# A nanobody at the helices and strand of FliH

The target is the flagellar assembly protein FliH from a Betaproteobacteria bacterium: MLRDNEDALARRVLNLVVAMTREVVLAELKLQPEALLVVVREALAVLPSGTQAPDVRLHPDDLAWMREHPDVDPAWQLIADPGVGRGSCRVEMGDSLAESDLADRWSKVLASIGRADPWQDASDRAS

The starting binder is a nanobody: QVQLQESGGGTVQPGGSLKLSCSAAPETIYGINAMGWFRQAPGQEREFVAGIHLLLVITYYADSVKGRFTISRDNAMNAVYLQMNSVKAEDTAVYYCAAVEPGGKSLLSQGEAYWGQGTQVTVSS

Predicted starting complex, target first:
Amino acid sequence: MLRDNEDALARRVLNLVVAMTREVVLAELKLQPEALLVVVREALAVLPSGTQAPDVRLHPDDLAWMREHPDVDPAWQLIADPGVGRGSCRVEMGDSLAESDLADRWSKVLASIGRADPWQDASDRAS
Amino acid sequence: QVQLQESGGGTVQPGGSLKLSCSAAPETIYGINAMGWFRQAPGQEREFVAGIHLLLVITYYADSVKGRFTISRDNAMNAVYLQMNSVKAEDTAVYYCAAVEPGGKSLLSQGEAYWGQGTQVTVSS
């Protein structure tokens, strides 16, 4: 009885937390895309070191910002790819591929609070 | 000590699919940043297949399997899965689950790793 009411309240609170967190992530993608640069650097770090320039595939909107950032390595081959979501990256160096998808990072965070809500991009909700 | 247990190996036809699982037992996973798969065919050296780095959920693949294999992880279950699609005869091998030592970043680095017992995958027509 009492636990059923507590479970219902907990679900409502968690729904709010998920909704607010999504809005914060969307705002950060617009206002402070430096987090994507961290993701790109970490993806490159898991690949073997080589002399070849890496190919870095980003969503066109993210790429436009990335080109102007002073900390972007000019040796990187930045490639616009609409198949890569906002906040995601695909990196290739030689014979190796690394990817980090915002939807996967979102799912990992939500799993830590027992949720499986899928990531919804701003464009998915613009209808 | 991390103990890794593989499952899901078996025989599959060319072009078919197979899903491998690896679980890590139990709460000794502090500081482990990457898990993944290697394989070894008879007379060959062990080769990297796919890995997943936990912090930013970075998946990484050998060129020979990209686009065909997908690695994933269930953080709550400390399990790693390898979905093998469009399998080829050259995918026949013993598949080993691996996890990097605490503090390691990548299965492709020089650090030591924990290894499972291996599970056989055979692609035959």

Residues are numbered sequentially along each chain, not by an antibody scheme. The site on FliH includes a helical face from Val38 to Val46, the loop at Pro48, a strand from Ser96 to Ser100, and a helix bearing Asp104, Arg105 and Lys108. The binder's CDR2 and adjoining framework pair with that strand and lean on the helices, while CDR3 reaches the target's Val46 and Pro48.

Every structure and every change in binding here is computed, and none is measured. Each round makes one or more swaps in the running best, initially the starting binder, and is judged against it.

## CDR2 along the target's strand and helices

Q: Is any binding benefit predicted from T59D?

A: None; it is a large predicted liability. The binder's Thr59 hydrogen-bonds to the target's Glu99, backbone to backbone, whereas the Asp variant has no reliable pose. Asp could make the same bond, so the likely trouble is its negative charge near the target's Glu99 and Asp104.

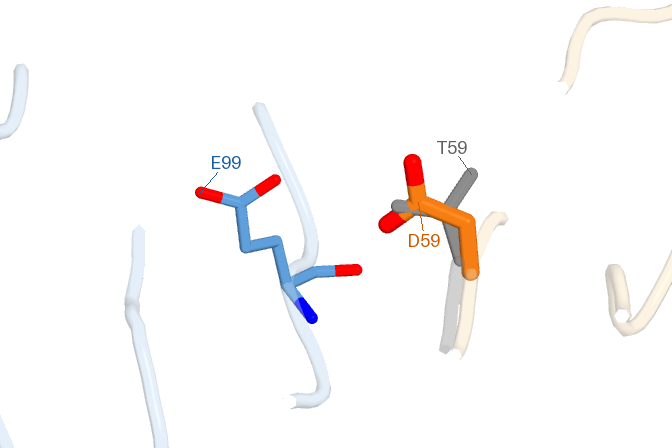
T59D beside the target's Glu99, with the variant laid onto the earlier pose, the old side chain gray, the new one orange and target residues blue. Throughout, dashed lines are the polar contacts of just the one model drawn; the description keeps to bonds found in a majority of the models.

Q: Would V57I + I58L be expected to bind better or worse than the running best?

A: Far worse, by prediction. The binder's Val57 rests against the target's Asp104, Arg105 and Lys108, and its Ile58 against Glu42 and Ala43. With both swapped, the model cannot place the binder with confidence. Hydrophobicity is kept, which points to shape, but this round cannot divide the blame.

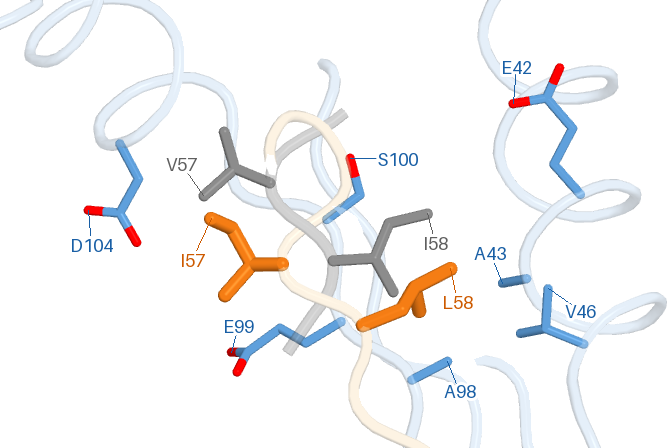
V57I + I58L among the target's Glu42, Ala43, Val46 and Asp104.

Q: Is predicted binding lost with Y60R?

A: Yes, it declines steeply. The binder's Tyr60 lies on the target's Val46 and Ala98, and the Arg variant finds no dependable pose. A flexible, charged side chain is probably a poor substitute for a ring on this nonpolar patch.

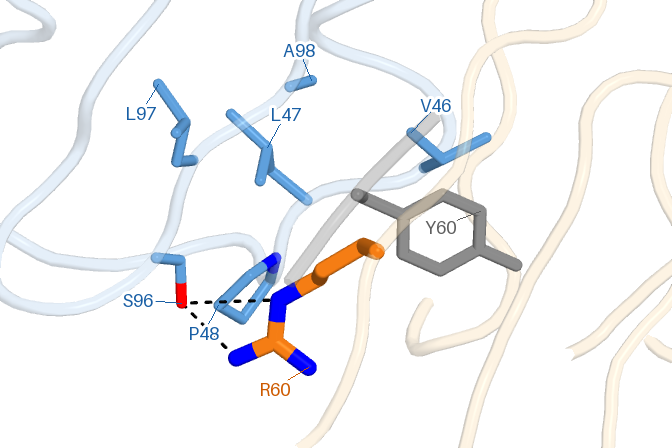
Y60R near the target's Val46, Pro48 and Ala98.

Q: What should H53W + Y60W do to complex formation?

A: It is predicted to be strongly disfavoured. The binder's His53 and Tyr60 both touch the target's Val46, and the variant's placement is uncertain. Two bulky indoles may crowd that spot, though either swap could be responsible.

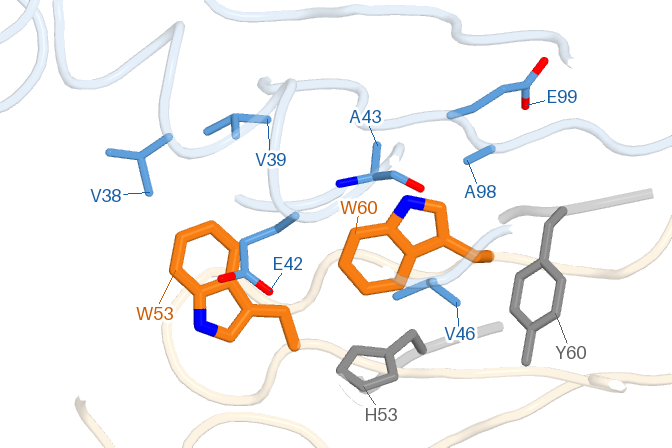
H53W + Y60W around the target's Glu42, Val46 and Ala98.

Q: V57N + L108I: good idea or bad idea for binding?

A: Bad idea in the model, where binding drops sharply. The binder's Val57 sits against the target's Asp104, Arg105 and Lys108, and its Leu108 against Pro48; the variant yields no trustworthy complex. Polar Asn may suit the carbon stems of those charged residues poorly, but the swaps are not separated.

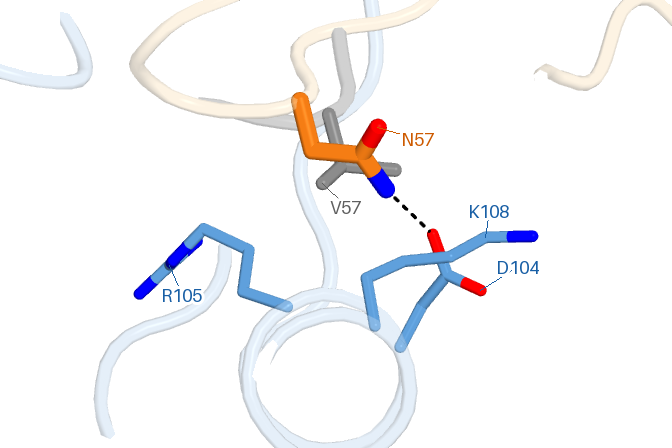
V57N beside the target's Asp104, Arg105 and Lys108.

## The tip of CDR2

Q: Does L56F reduce the binder's predicted hold on the target?

A: No, the modelled hold is about the same. The binder's Leu56 contacts the target's Val39, Glu42 and Arg105, and its backbone hydrogen-bonds to Ser100. Phe keeps all this and also reaches Val38. There seems to be room for a ring, but the extra contact brings no clear gain, so Leu stays.

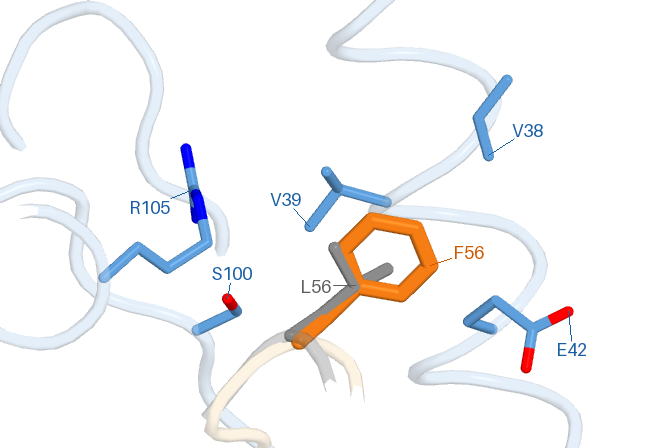
L56F among the target's Val38, Val39, Glu42, Ser100 and Arg105.

Q: Does V57L offer any predicted benefit?

A: None; the computed binding is weaker. Val nestles against the target's Asp104, Arg105 and Lys108, while the Leu variant has no convincing pose. Leu is longer and branches farther from the backbone, which may spoil a close fit.

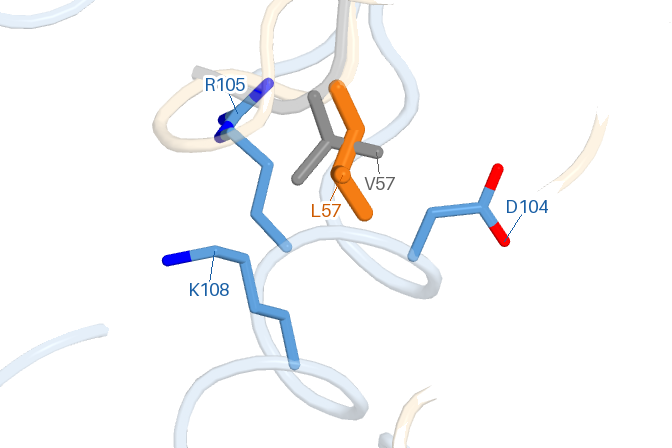
V57L against the target's Asp104, Arg105 and Lys108.

Q: Would V57W bind better or worse than the running best?

A: Worse, the model predicts. Trp replaces Val on that same stretch of target helix, and the pose again becomes unreliable. The indole is probably too large for the space.

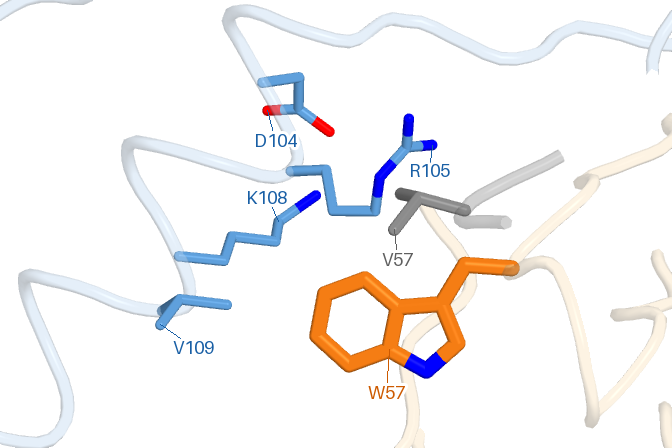
V57W near the target's Asp104, Arg105, Lys108 and Val109.

Q: Is binding expected to be lost with I58L alone?

A: Yes, the predicted decline is large. Ile meets the target's Glu42 and Ala43, but its isomer leaves the binder without a credible placement, suggesting that branching matters here. This swap suffices to explain the earlier V57I + I58L result, so V57I remains unjudged.

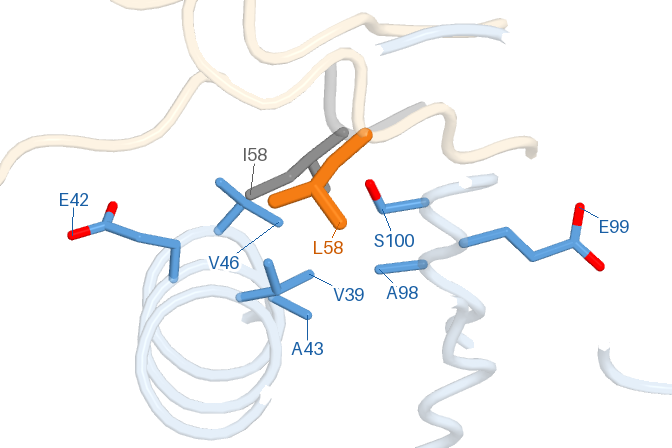
I58L beside the target's Glu42, Ala43 and Val46.

Q: How should I58Y + S106Y affect complex formation?

A: It is heavily disfavoured in the prediction. The binder's Ile58 lies on the target's Glu42 and Ala43, while its Ser106 touches Val46 and hydrogen-bonds to that residue's backbone. No firm pose emerges with the tyrosines, and either ring could be too bulky.

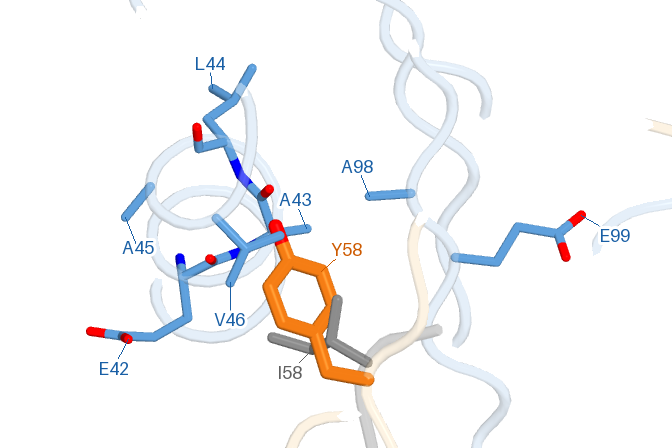
I58Y near the target's Glu42, Ala43 and Val46, with the variant laid onto the earlier pose.

Q: And V57A, good idea or bad?

A: Bad, as modelled; binding drops. Ala offers less surface than Val to the target's Asp104, Arg105 and Lys108, and the pose is left in doubt. Since smaller and larger residues both fare worse, Val appears to be the size that fits.

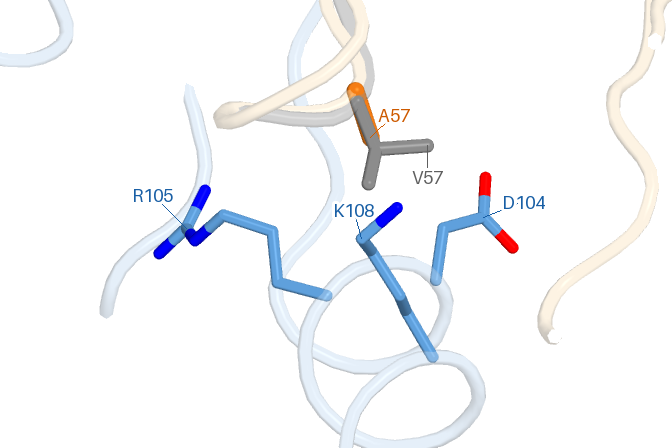
V57A facing the target's Asp104, Arg105 and Lys108.

Q: Does L55I loosen the predicted hold?

A: No, it is essentially unaffected. The binder's Leu55 only grazes the target's Lys108, and with Ile the backbone hydrogen-bonds to that lysine. The bond brings no evident advantage, and Leu is kept.

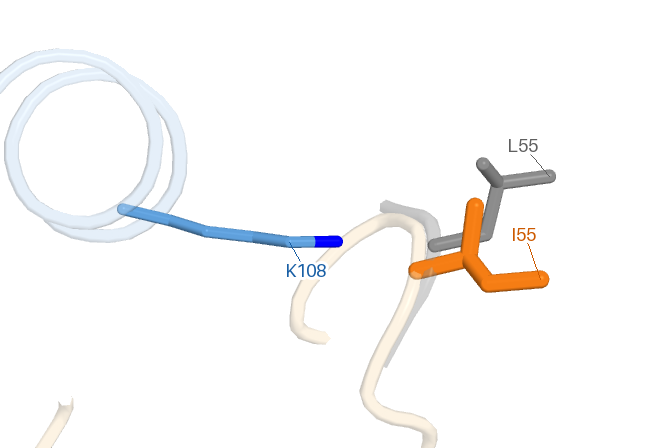
L55I next to the target's Lys108.

## CDR2 and CDR3 around the rim

Q: Any binding benefit from T59K + L108I?

A: Yes, a large predicted benefit, and this becomes the running best. The binder's Lys59 keeps Thr's backbone bond to the target's Glu99 and adds a salt bridge to Asp104. Its Ile108 touches Pro48 as Leu did, and its Ile58 now also reaches Val46. Charge pairing is a plausible cause and fits the result with T59D, but neither swap is tested alone.

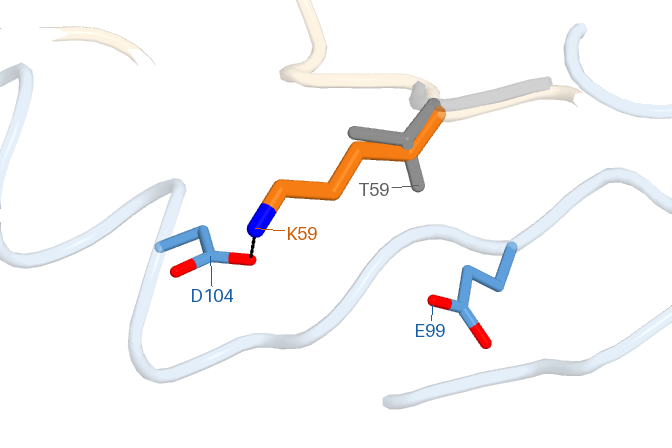
T59K with the target's Glu99 and Asp104.

Q: Would K105Q bind better or worse than this running best?

A: Neither; it is predicted to be about the same. The binder's Lys105 has no stable contact with the target, and Gln merely brushes Val46. The position seems to contribute little, and Lys stays.

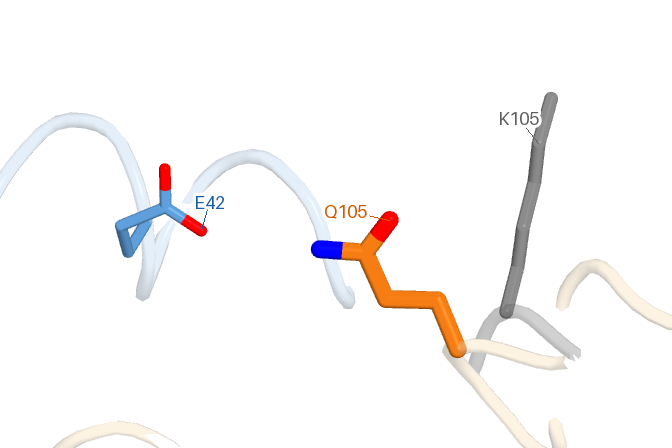
K105Q with the target's Glu42.

Q: Is predicted binding lost with L54E?

A: No, it is gained, and the swap is carried forward. The binder's Leu54 hardly meets the target's Lys108. Glu lies against it, forms a salt bridge with it and adds a backbone hydrogen bond. Putting an opposite charge beside that lysine probably accounts for the gain.

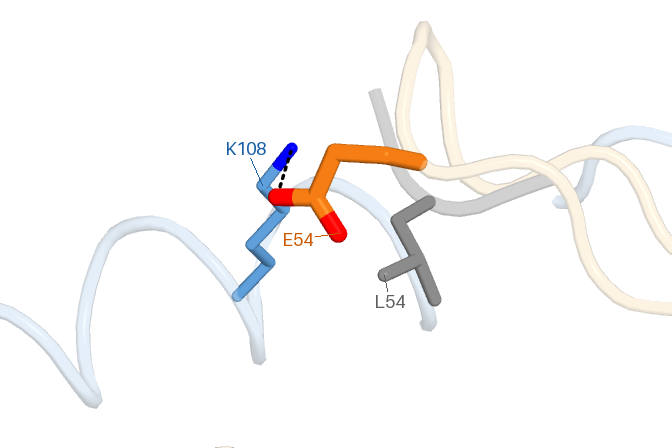
L54E beside the target's Lys108.

Q: What does I58R + Y60R do to complex formation?

A: It is predicted to be strongly disfavoured. The binder's Ile58 and Tyr60 together cover the target's Glu42, Ala43, Val46 and Ala98, and the arginines give no settled pose. Burying charge on this mostly nonpolar surface is probably costly. Y60R alone is already damaging, so the share due to I58R is unknown.

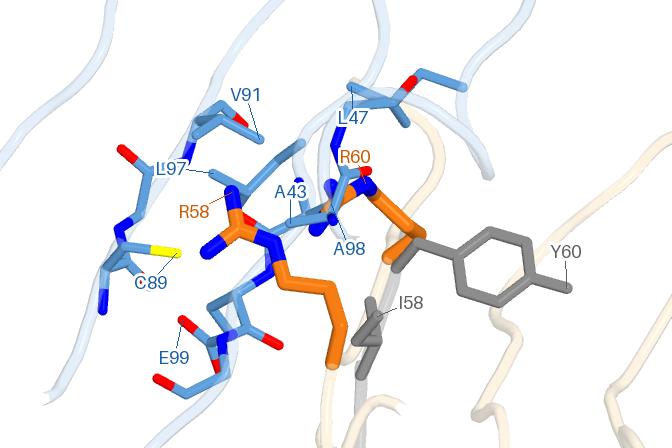
I58R + Y60R near the target's Ala43, Leu47 and Ala98, with the variant laid onto the earlier pose.

Q: E112V: good idea or bad idea for binding?

A: Good idea by prediction; affinity rises and the swap is kept. Neither Glu nor Val at binder position 112 makes steady contact with the target. Elsewhere, the binder's Ile108 gains the target's Leu47, while its His53 loses Val46. CDR3 may settle differently, but the contacts do not explain the gain.

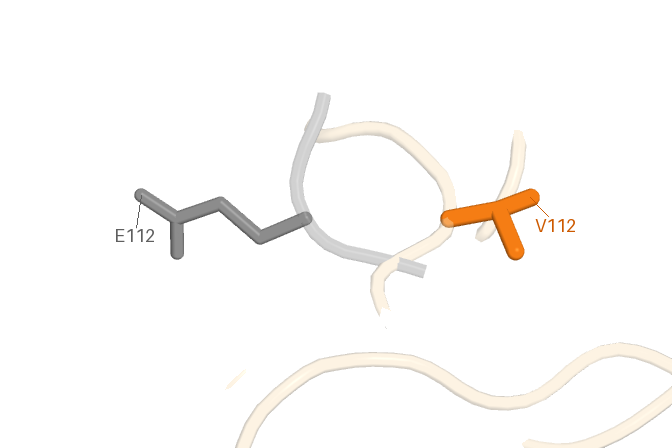
E112V with the old binder laid onto the new pose and no target residue close enough to draw.

## What FliH asks of a binder

The overall best carries L54E + T59K + L108I + E112V, has a confidently modelled interface and is predicted to bind far better than the start.

Its sequence is: QVQLQESGGGTVQPGGSLKLSCSAAPETIYGINAMGWFRQAPGQEREFVAGIHELLVIKYYADSVKGRFTISRDNAMNAVYLQMNSVKAEDTAVYYCAAVEPGGKSLISQGVAYWGQGTQVTVSS

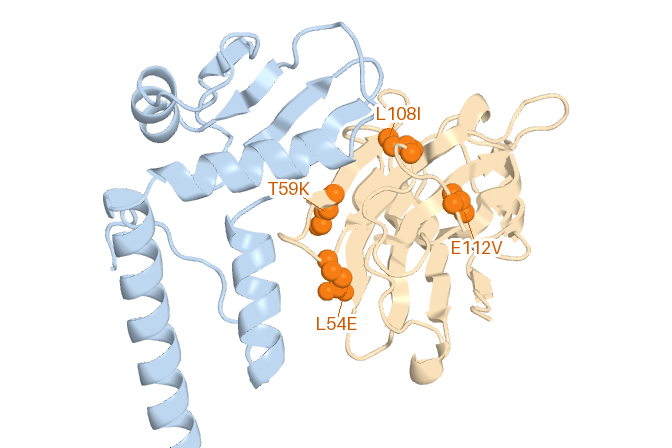
The final complex, with the target pale blue, the binder pale orange and side chains that differ from the start as orange spheres.

The predictions favor a binder that pairs its backbone with the target's strand: binder positions 56, 59, 61 and 63 bond to the target's Ser100, Glu99, Leu97 and Asp95. Around that pairing they favor closely fitted side chains, with Val at 57, Ile at 58 and Tyr at 60, while 56 accepts Leu or Phe. In CDR3, Ser106 bonds to the target's Val46, and Ile108 covers Leu47 and Pro48.

At the edges, the favored design matches charges: binder Glu54 with target Lys108, binder Lys59 with target Asp104, and the original binder Lys66 with target Glu92. Val at 112 also helps in the model, for unclear reasons.

The predictions argue against Asp at 59, resizing Val57, even the modest change to Leu at 58, and Arg at 60. They also disfavor larger rings placed together at 53 and 60, or at 58 and 106, around the target's Val46.